Client: The target is a phage head-tail adaptor: MKNSKTSDMRHKVDIYEQIDVEEDDEIKTKWRYCFSIWCSIISIFREFLEYKQLAGDTLRNRLVFETHYRDDVTTRNRLVYEGKMYSISIAGDTSGKHDRIRIIAEDIEDAGA

The starting design is a 63-residue minibinder: QREREEREERERIAREVRRKFREIMRELREELEETSSEESRRVIRKEMRFYKEEYEEFIEALQ

This is the structural model for those sequences.
């Protein structure tokens, strides 16, 4: 699979982390912005997910992002893209060359609990 | 007629999804063979499992 070019990394993605805060004697989970990254969207994986939606699947949308190598994005994070929050199902370096990582993001039905 | 057209469209989509699924799995298998890192192999295997599960769910929904 061919890596995306840096010029194709035009999609801004905001990475969030889970924090626990106390409100009214309860501990509530909230999501706090950490940083943003520039990503490409991998077309072959997007075509697969697009076809699934066209077949009448009303479940979550999924996107595959690719960005420059980093080790601070994991499945414990969430991301926001175009105003919508996604969970991260997979994040990692597939080549072992520390040049890119891929992120599979799944749309959250209850966006931003 | 409408019902027939809708069934034919779903069958066309299912064929395309199957073809794309096989293409994705082939490419992931190639990446698995090319990587020298066990950490990266684990990531690729998780991706393969993810797509397999999504494909199987899709196929079941068509029935």
């Amino acid at each position: 699979m061919k890596n995306s070019k840096t010029s194709d990394m035009r999609h801004k993605v905001d990475i969030y982390e889970q924090i626990d805060v106390e409100e009214d004697d309860e501990i509530k989970t909230k999501w706090r912005y950490c940083f943003s990254i520039w990503c490409s969207i991998i077309s072959i994986f997007r075509e697969f997910l697009e076809y699934k939606q066209l077949a009448g699947d009303t479940l979550r949308n999924r996107l595959v992002f690719e960005t420059h190598y980093r080790d601070d994005v994991t499945t414990r994070n969430r991301l926001v893209y175009e105003g919508k929050m996604y969970s991260i199902s997979i994040a990692g370096d597939t080549s072992g060359k520390h040049d890119r990582i891929r992120i599979i993001a799944e749309d959250i039905e209850d966006a931003g609990a | 007629q409408r019902e027939r057209e809708e069934r034919e469209e779903r069958e066309r989509i299912a064929r395309e999804v199957r073809r794309k699924f096989r293409e994705i799995m082939r490419e992931l298998r190639e990446e698995l063979e090319e990587t020298s890192s066990e950490e990266s192999r684990r990531v690729i295997r998780k991706e393969m499992r993810f797509y397999k599960e999504e494909y199987e769910e899709f196929i079941e929904a068509l029935q």

How does it sit?

Consultant: It lays two helices against the target. On the first, I13, V17 and I24 meet target Y51, F48 and I44, respectively. The second crosses the strands bearing target I90 and I104, and binder glutamates pair with target K52, R62 and R102. These structures and all the binding effects, however plausible, are computed rather than measured.

Client: Binder F58 only grazes target Y51 and K52. How would you describe the impact of F58Y on binding?

Consultant: Negligible, the predictions suggest. Tyrosine rests against target F48 and K52, but its hydroxyl apparently adds little. The start remains the running best.

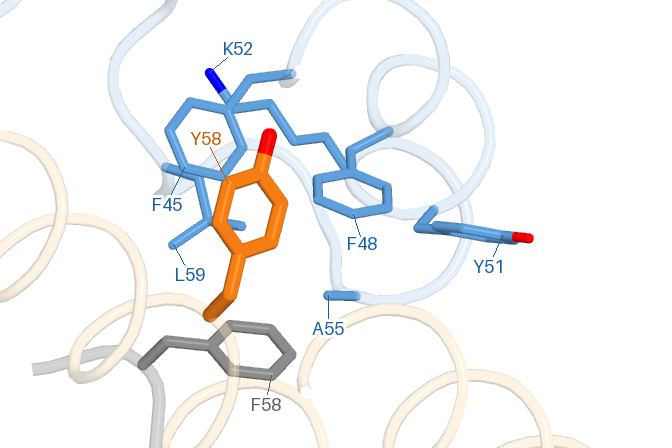
F58Y beside target F48, Y51 and K52, with the old side chain gray, the new one orange and target residues blue. Here and below, any dashes link polar atoms that lie close in one sampled model; only those that persist from model to model count as bonds in the text.

Client: Binder E16 has no lasting contact, and I24 touches target I44. Is E16P+I24V predicted to bind more tightly than the running best?

Consultant: No, about as tightly. P16 stays clear of the target and V24 still reaches target I44, so a shorter side chain seems sufficient. Neither swap is kept.

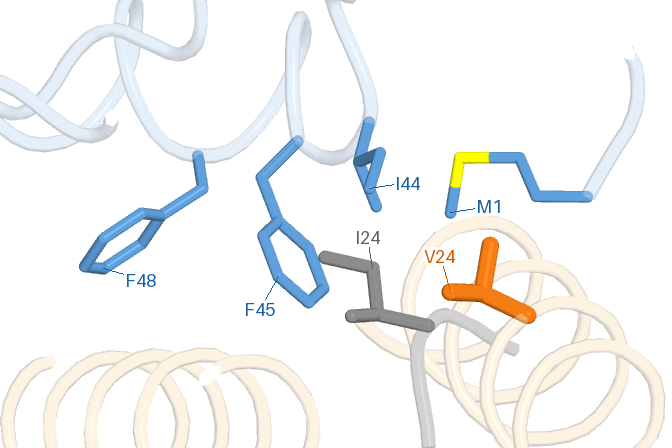
I24V beside target M1, I44 and F45.

Client: Binder F50 lies against target R62 and I104. Could you help me understand the effect of F50V on recognition?

Consultant: Predicted recognition looks essentially the same, so the start stays. Valine retains target I104, while target R62 gains a salt bridge to binder E53, perhaps offsetting the lost ring.

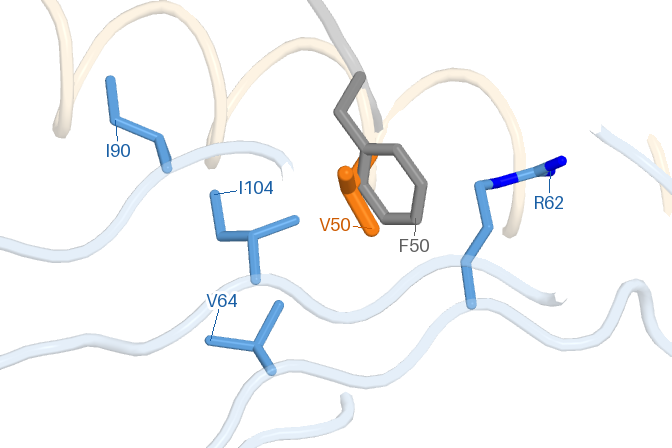
F50V beside target R62, I90 and I104.

Client: Binder E31 touches target M1 and pairs with target R102, while binder T35 hydrogen-bonds to the backbone of target S95. If we make E31V+T35Y, do we lose predicted affinity?

Consultant: Yes, it falls, and the binder can no longer be placed reliably. Losing either polar link could be responsible.

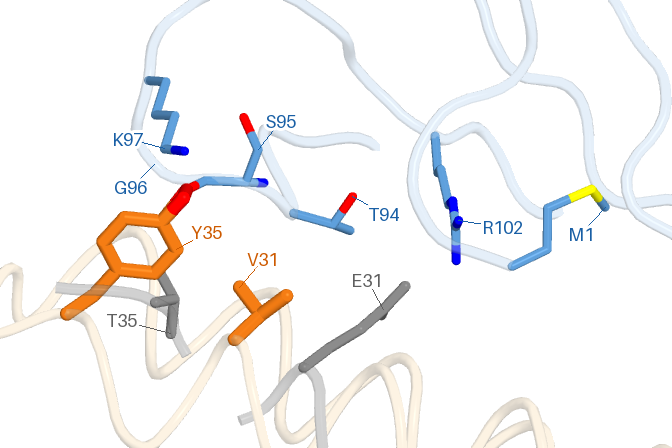
E31V+T35Y beside target M1, S95 and R102.

Client: Does E31L alone, replacing that partner of target M1 and R102, leave affinity intact?

Consultant: No, predicted affinity drops, again with an uncertain placement. Leucine cannot form a salt bridge, which suggests the charge on E31 matters.

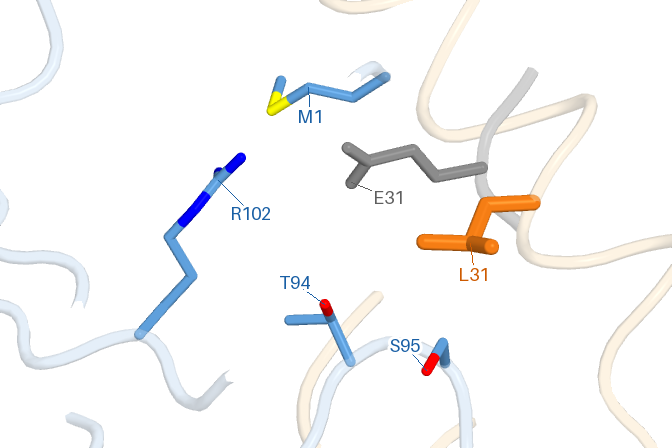
E31L beside target M1 and R102.

Client: Binder S40 touches target T94 and hydrogen-bonds to the backbone of target D93 and G96. Binder F50 meets target R62 and I104. What is the impact of S40T+F50D?

Consultant: Most likely negative, by the predictions, with no dependable binding arrangement. Threonine may crowd the target loop, or aspartate may sit badly on hydrophobic surface; this step cannot separate them.

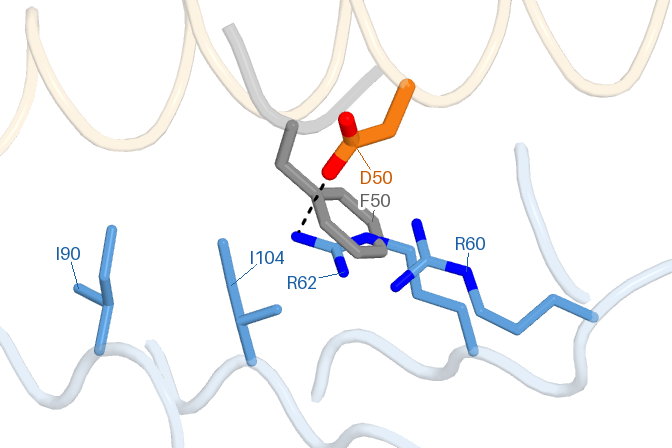
F50D beside target R62, I90 and I104.

Client: With binder E16 lacking a partner and F50 on target R62 and I104, does E16M+F50V bind more tightly than the running best?

Consultant: No, it is modelled as about equally tight. M16 reaches target F48 and V50 meets target I90 and I104, but binder E54 loses its bridge to target R62. These may cancel, and the start stays.

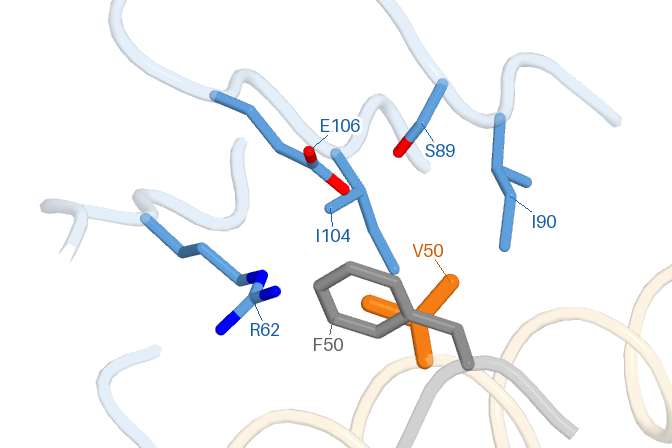
F50V beside target R62, I90 and I104.

Client: Binder K46 touches target I90, and F58 skims target Y51 and K52. What does K46F+F58L do to recognition?

Consultant: Predicted recognition improves greatly, making this the running best. F46 covers target S89, I90 and I104, while L58 nestles among target F45, F48 and K52. Binder F21 also gains target F45. Better hydrophobic fit at both patches is plausible, though neither swap can take the credit from this step alone.

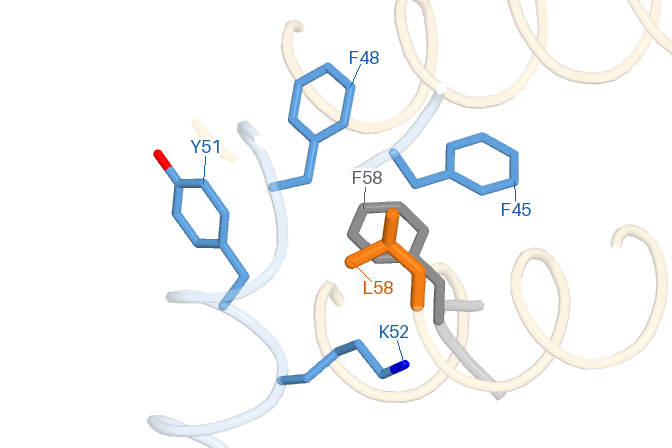
F58L beside target F45, F48 and K52, with the old binder laid onto the new pose.

Client: Binder F46 now covers target S89, I90 and I104, and binder E54 meets target F45, K52 and R62. If we make F46A+E54D, do we lose affinity?

Consultant: No, predicted affinity is kept, and the running best stands. Alanine touches only target I90, but D54 bridges to target R62 as well as K52, possibly compensating.

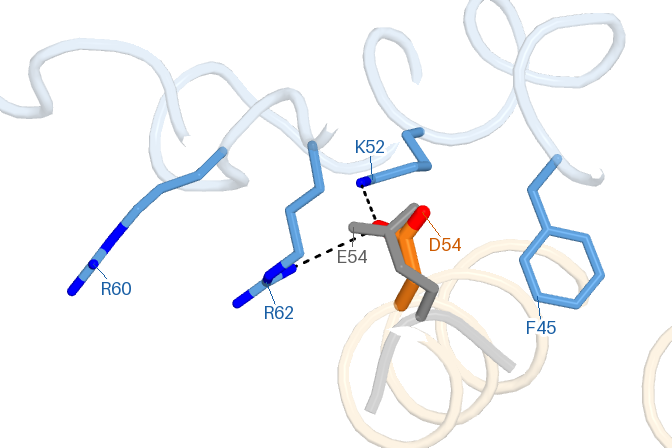
E54D beside target F45, K52 and R62.

Client: Does F46K, taking that ring off target S89, I90 and I104, leave affinity intact?

Consultant: No, computed affinity drops. Lysine reaches only target I90, and binder V43 loses target I90 and T94. This isolates a benefit of F46, which stays. Since alanine is tolerated alongside E54D, a charge near this hydrophobic patch may be part of the cost.

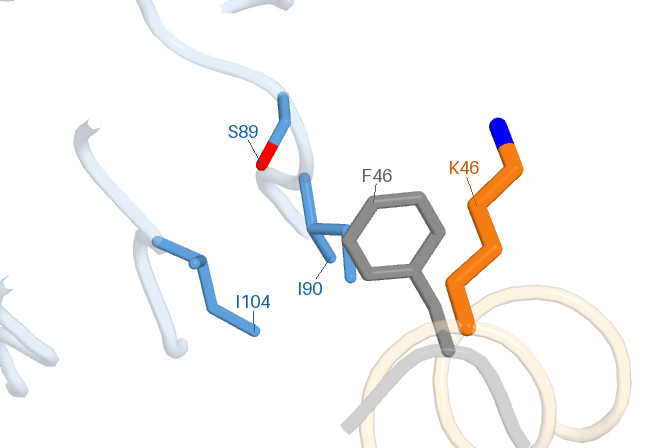
F46K beside target S89, I90 and I104.

Client: Binder K20 leans on target F48. How would you describe the impact of K20M?

Consultant: Negligible, as modelled, so K20 stays. Methionine spreads over target I44, F45 and F48, while binder E16 loses target F48, perhaps an even trade.

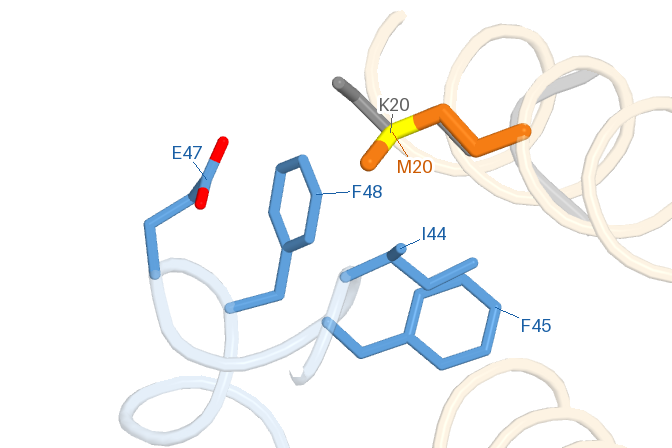
K20M beside target I44, F45 and F48.

Client: Binder F21 touches target F45, and binder E31 holds target M1 and R102. Does F21N+E31V bind more tightly than the running best?

Consultant: No, less tightly in the predictions. N21 and V31 still touch target F45 and M1, but the hydrogen bond to target M1 and the bridge to target R102 vanish. That fits the earlier E31 losses, although polar asparagine may also contribute.

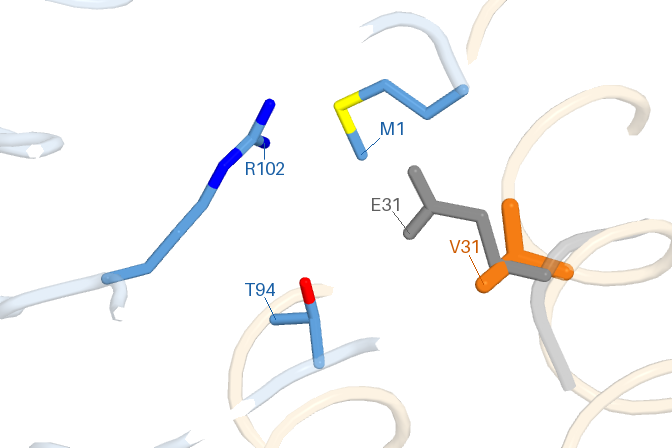
E31V beside target M1 and R102.

Client: Binder F50 now rests on target R62, V64 and I104. How does F50V affect recognition here?

Consultant: Predicted recognition improves, and V50 joins the running best. Valine touches only target R62, while binder E57 trades its bridge with target K52 for contact with target L59. These contacts don't clearly explain the gain. The swap is neutral in the starting design, so its benefit seems to depend on K46F+F58L.

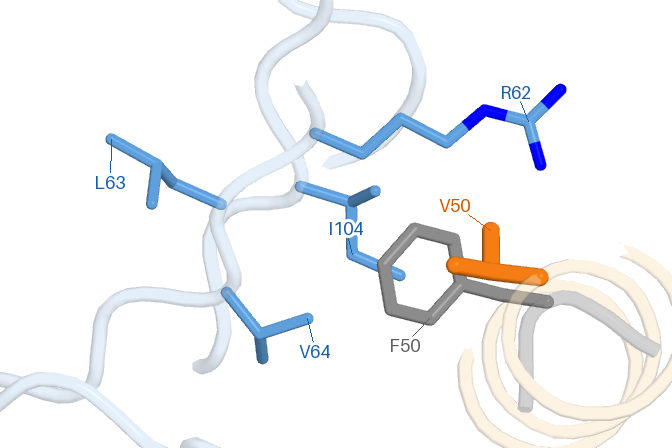
F50V beside target R62, V64 and I104.

Client: Binder E53 forms a salt bridge with target R62. If we make E53Q, do we lose affinity?

Consultant: No, expected affinity holds. Glutamine lies against target R62 and hydrogen-bonds to it, apparently an adequate substitute. The running best is unchanged.

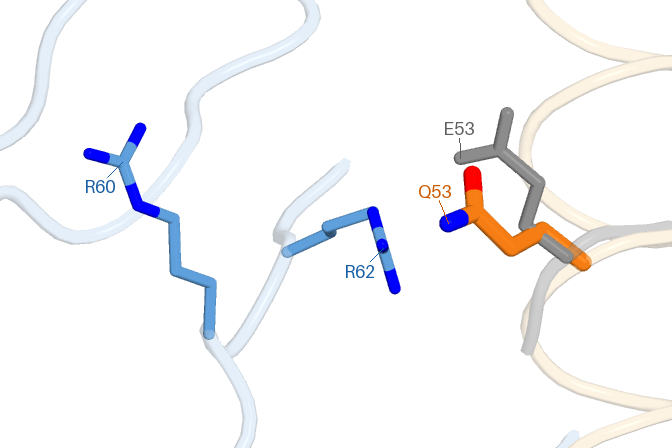
E53Q beside target R60 and R62.

Client: Does E53K, reversing the charge that faces target R62, leave affinity intact?

Consultant: Yes, predicted affinity is intact, though the swap is not kept. Lysine brings a like charge near target R62, but binder E54 and E57 gain bridges to target R62 and K52. Neighbouring acids probably absorb the change.

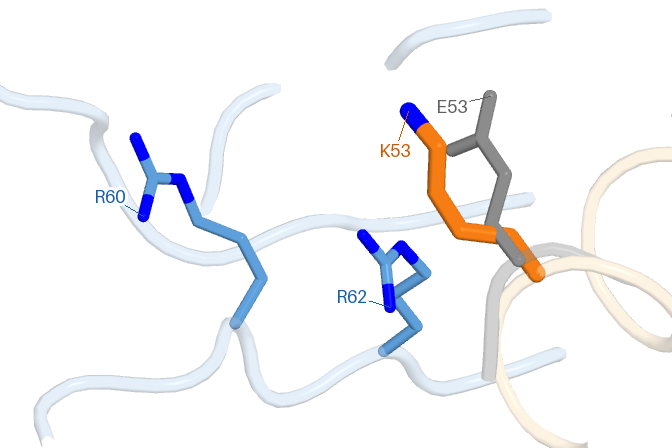
E53K beside target R60 and R62.

Client: Binder F46 covers target S89, I90 and I104, and binder Y55 touches target F45. What is the impact of F46L+Y55W?

Consultant: Strongly negative, according to the predictions. Leucine retains only target I90, and tryptophan finds no stable contact. Weakening both hydrophobic patches at once may explain the size of the loss, but neither swap is isolated.

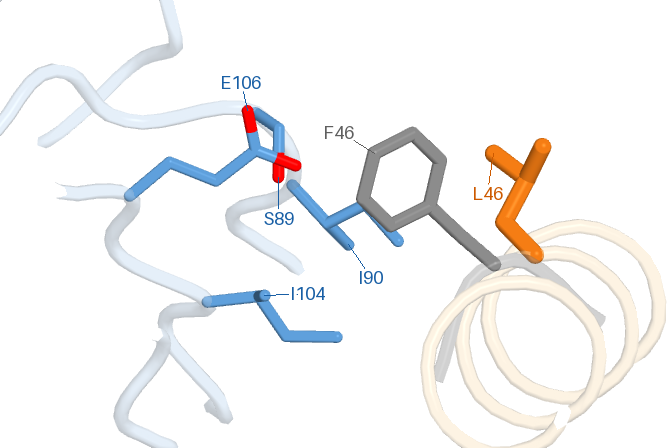
F46L beside target S89, I90 and I104.

Client: Binder I24 touches target M1 and I44. Does I24K bind more tightly than the running best?

Consultant: Yes, it is predicted to bind more tightly and is carried forward. Lysine still lies against target I44. Binder Y51 gains a hydrogen bond to the backbone of target I42, and binder E47 reaches target V64. Lysine forms no salt bridge with the target, so the benefit may come from subtle reseating.

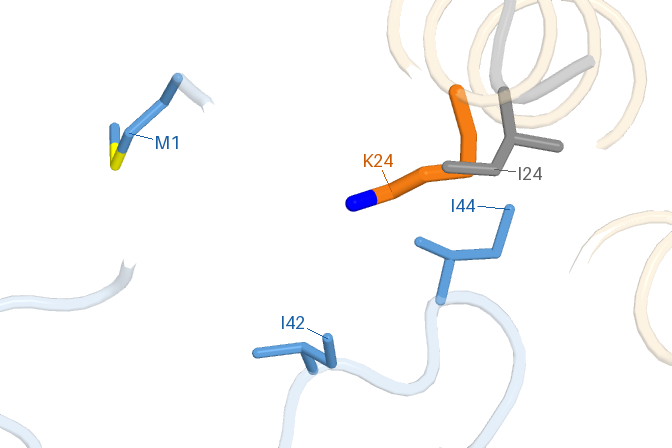
I24K beside target M1, I42 and I44.

Client: The binder's own I44 sits against target T94. What does I44Y do to recognition?

Consultant: Predicted recognition suffers. Tyrosine adds a hydrogen bond to the backbone of target T94, but binder K20 and E31 lose their bridges to target E47 and R102. The larger ring may shift the binder at the expense of those pairs.

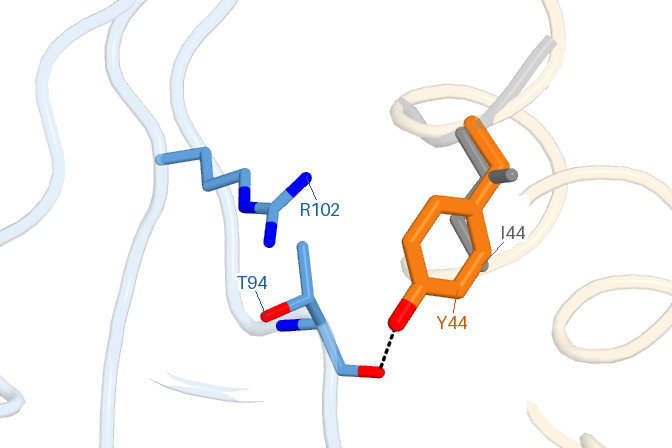
I44Y beside target T94 and R102.

Client: Which design comes out best overall?

Consultant: The one carrying I24K+K46F+F50V+F58L, which has a confidently modelled interface and is predicted to bind far better than the start: QREREEREERERIAREVRRKFREKMRELREELEETSSEESRRVIRFEMRVYKEEYEELIEALQ

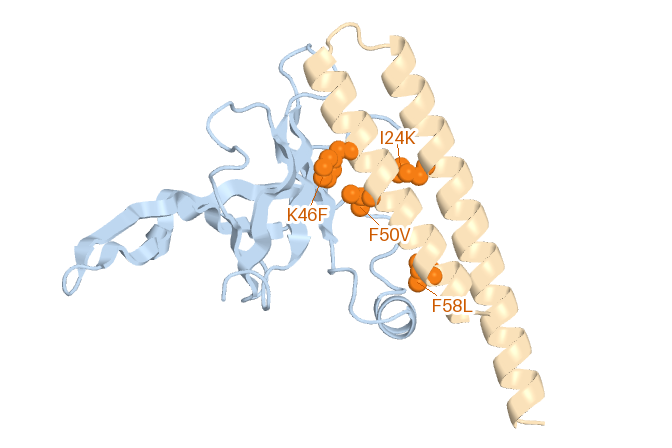
The final complex, with the target pale blue, the binder pale orange and side chains that differ from the start as orange spheres.

Client: So what does this target want from a binder?

Consultant: The predictions favor hydrophobic cover on two patches. Phenylalanine at binder position 46 suits target I90 and I104, while binder F21, Y55 and L58 gather around target F45, with L58 also reaching target F48. They also favor glutamate at binder position 31, paired with target R102. With those in place, a small valine at binder position 50 and lysine at 24 each help. Binder position 53 tolerates either charge, and 20 accepts methionine.

On the binder, they disfavor hydrophobic replacements for E31, lysine at 46 and tyrosine at 44. S40T+F50D and especially F46L+Y55W are best avoided as pairs, since the individual effects remain unresolved.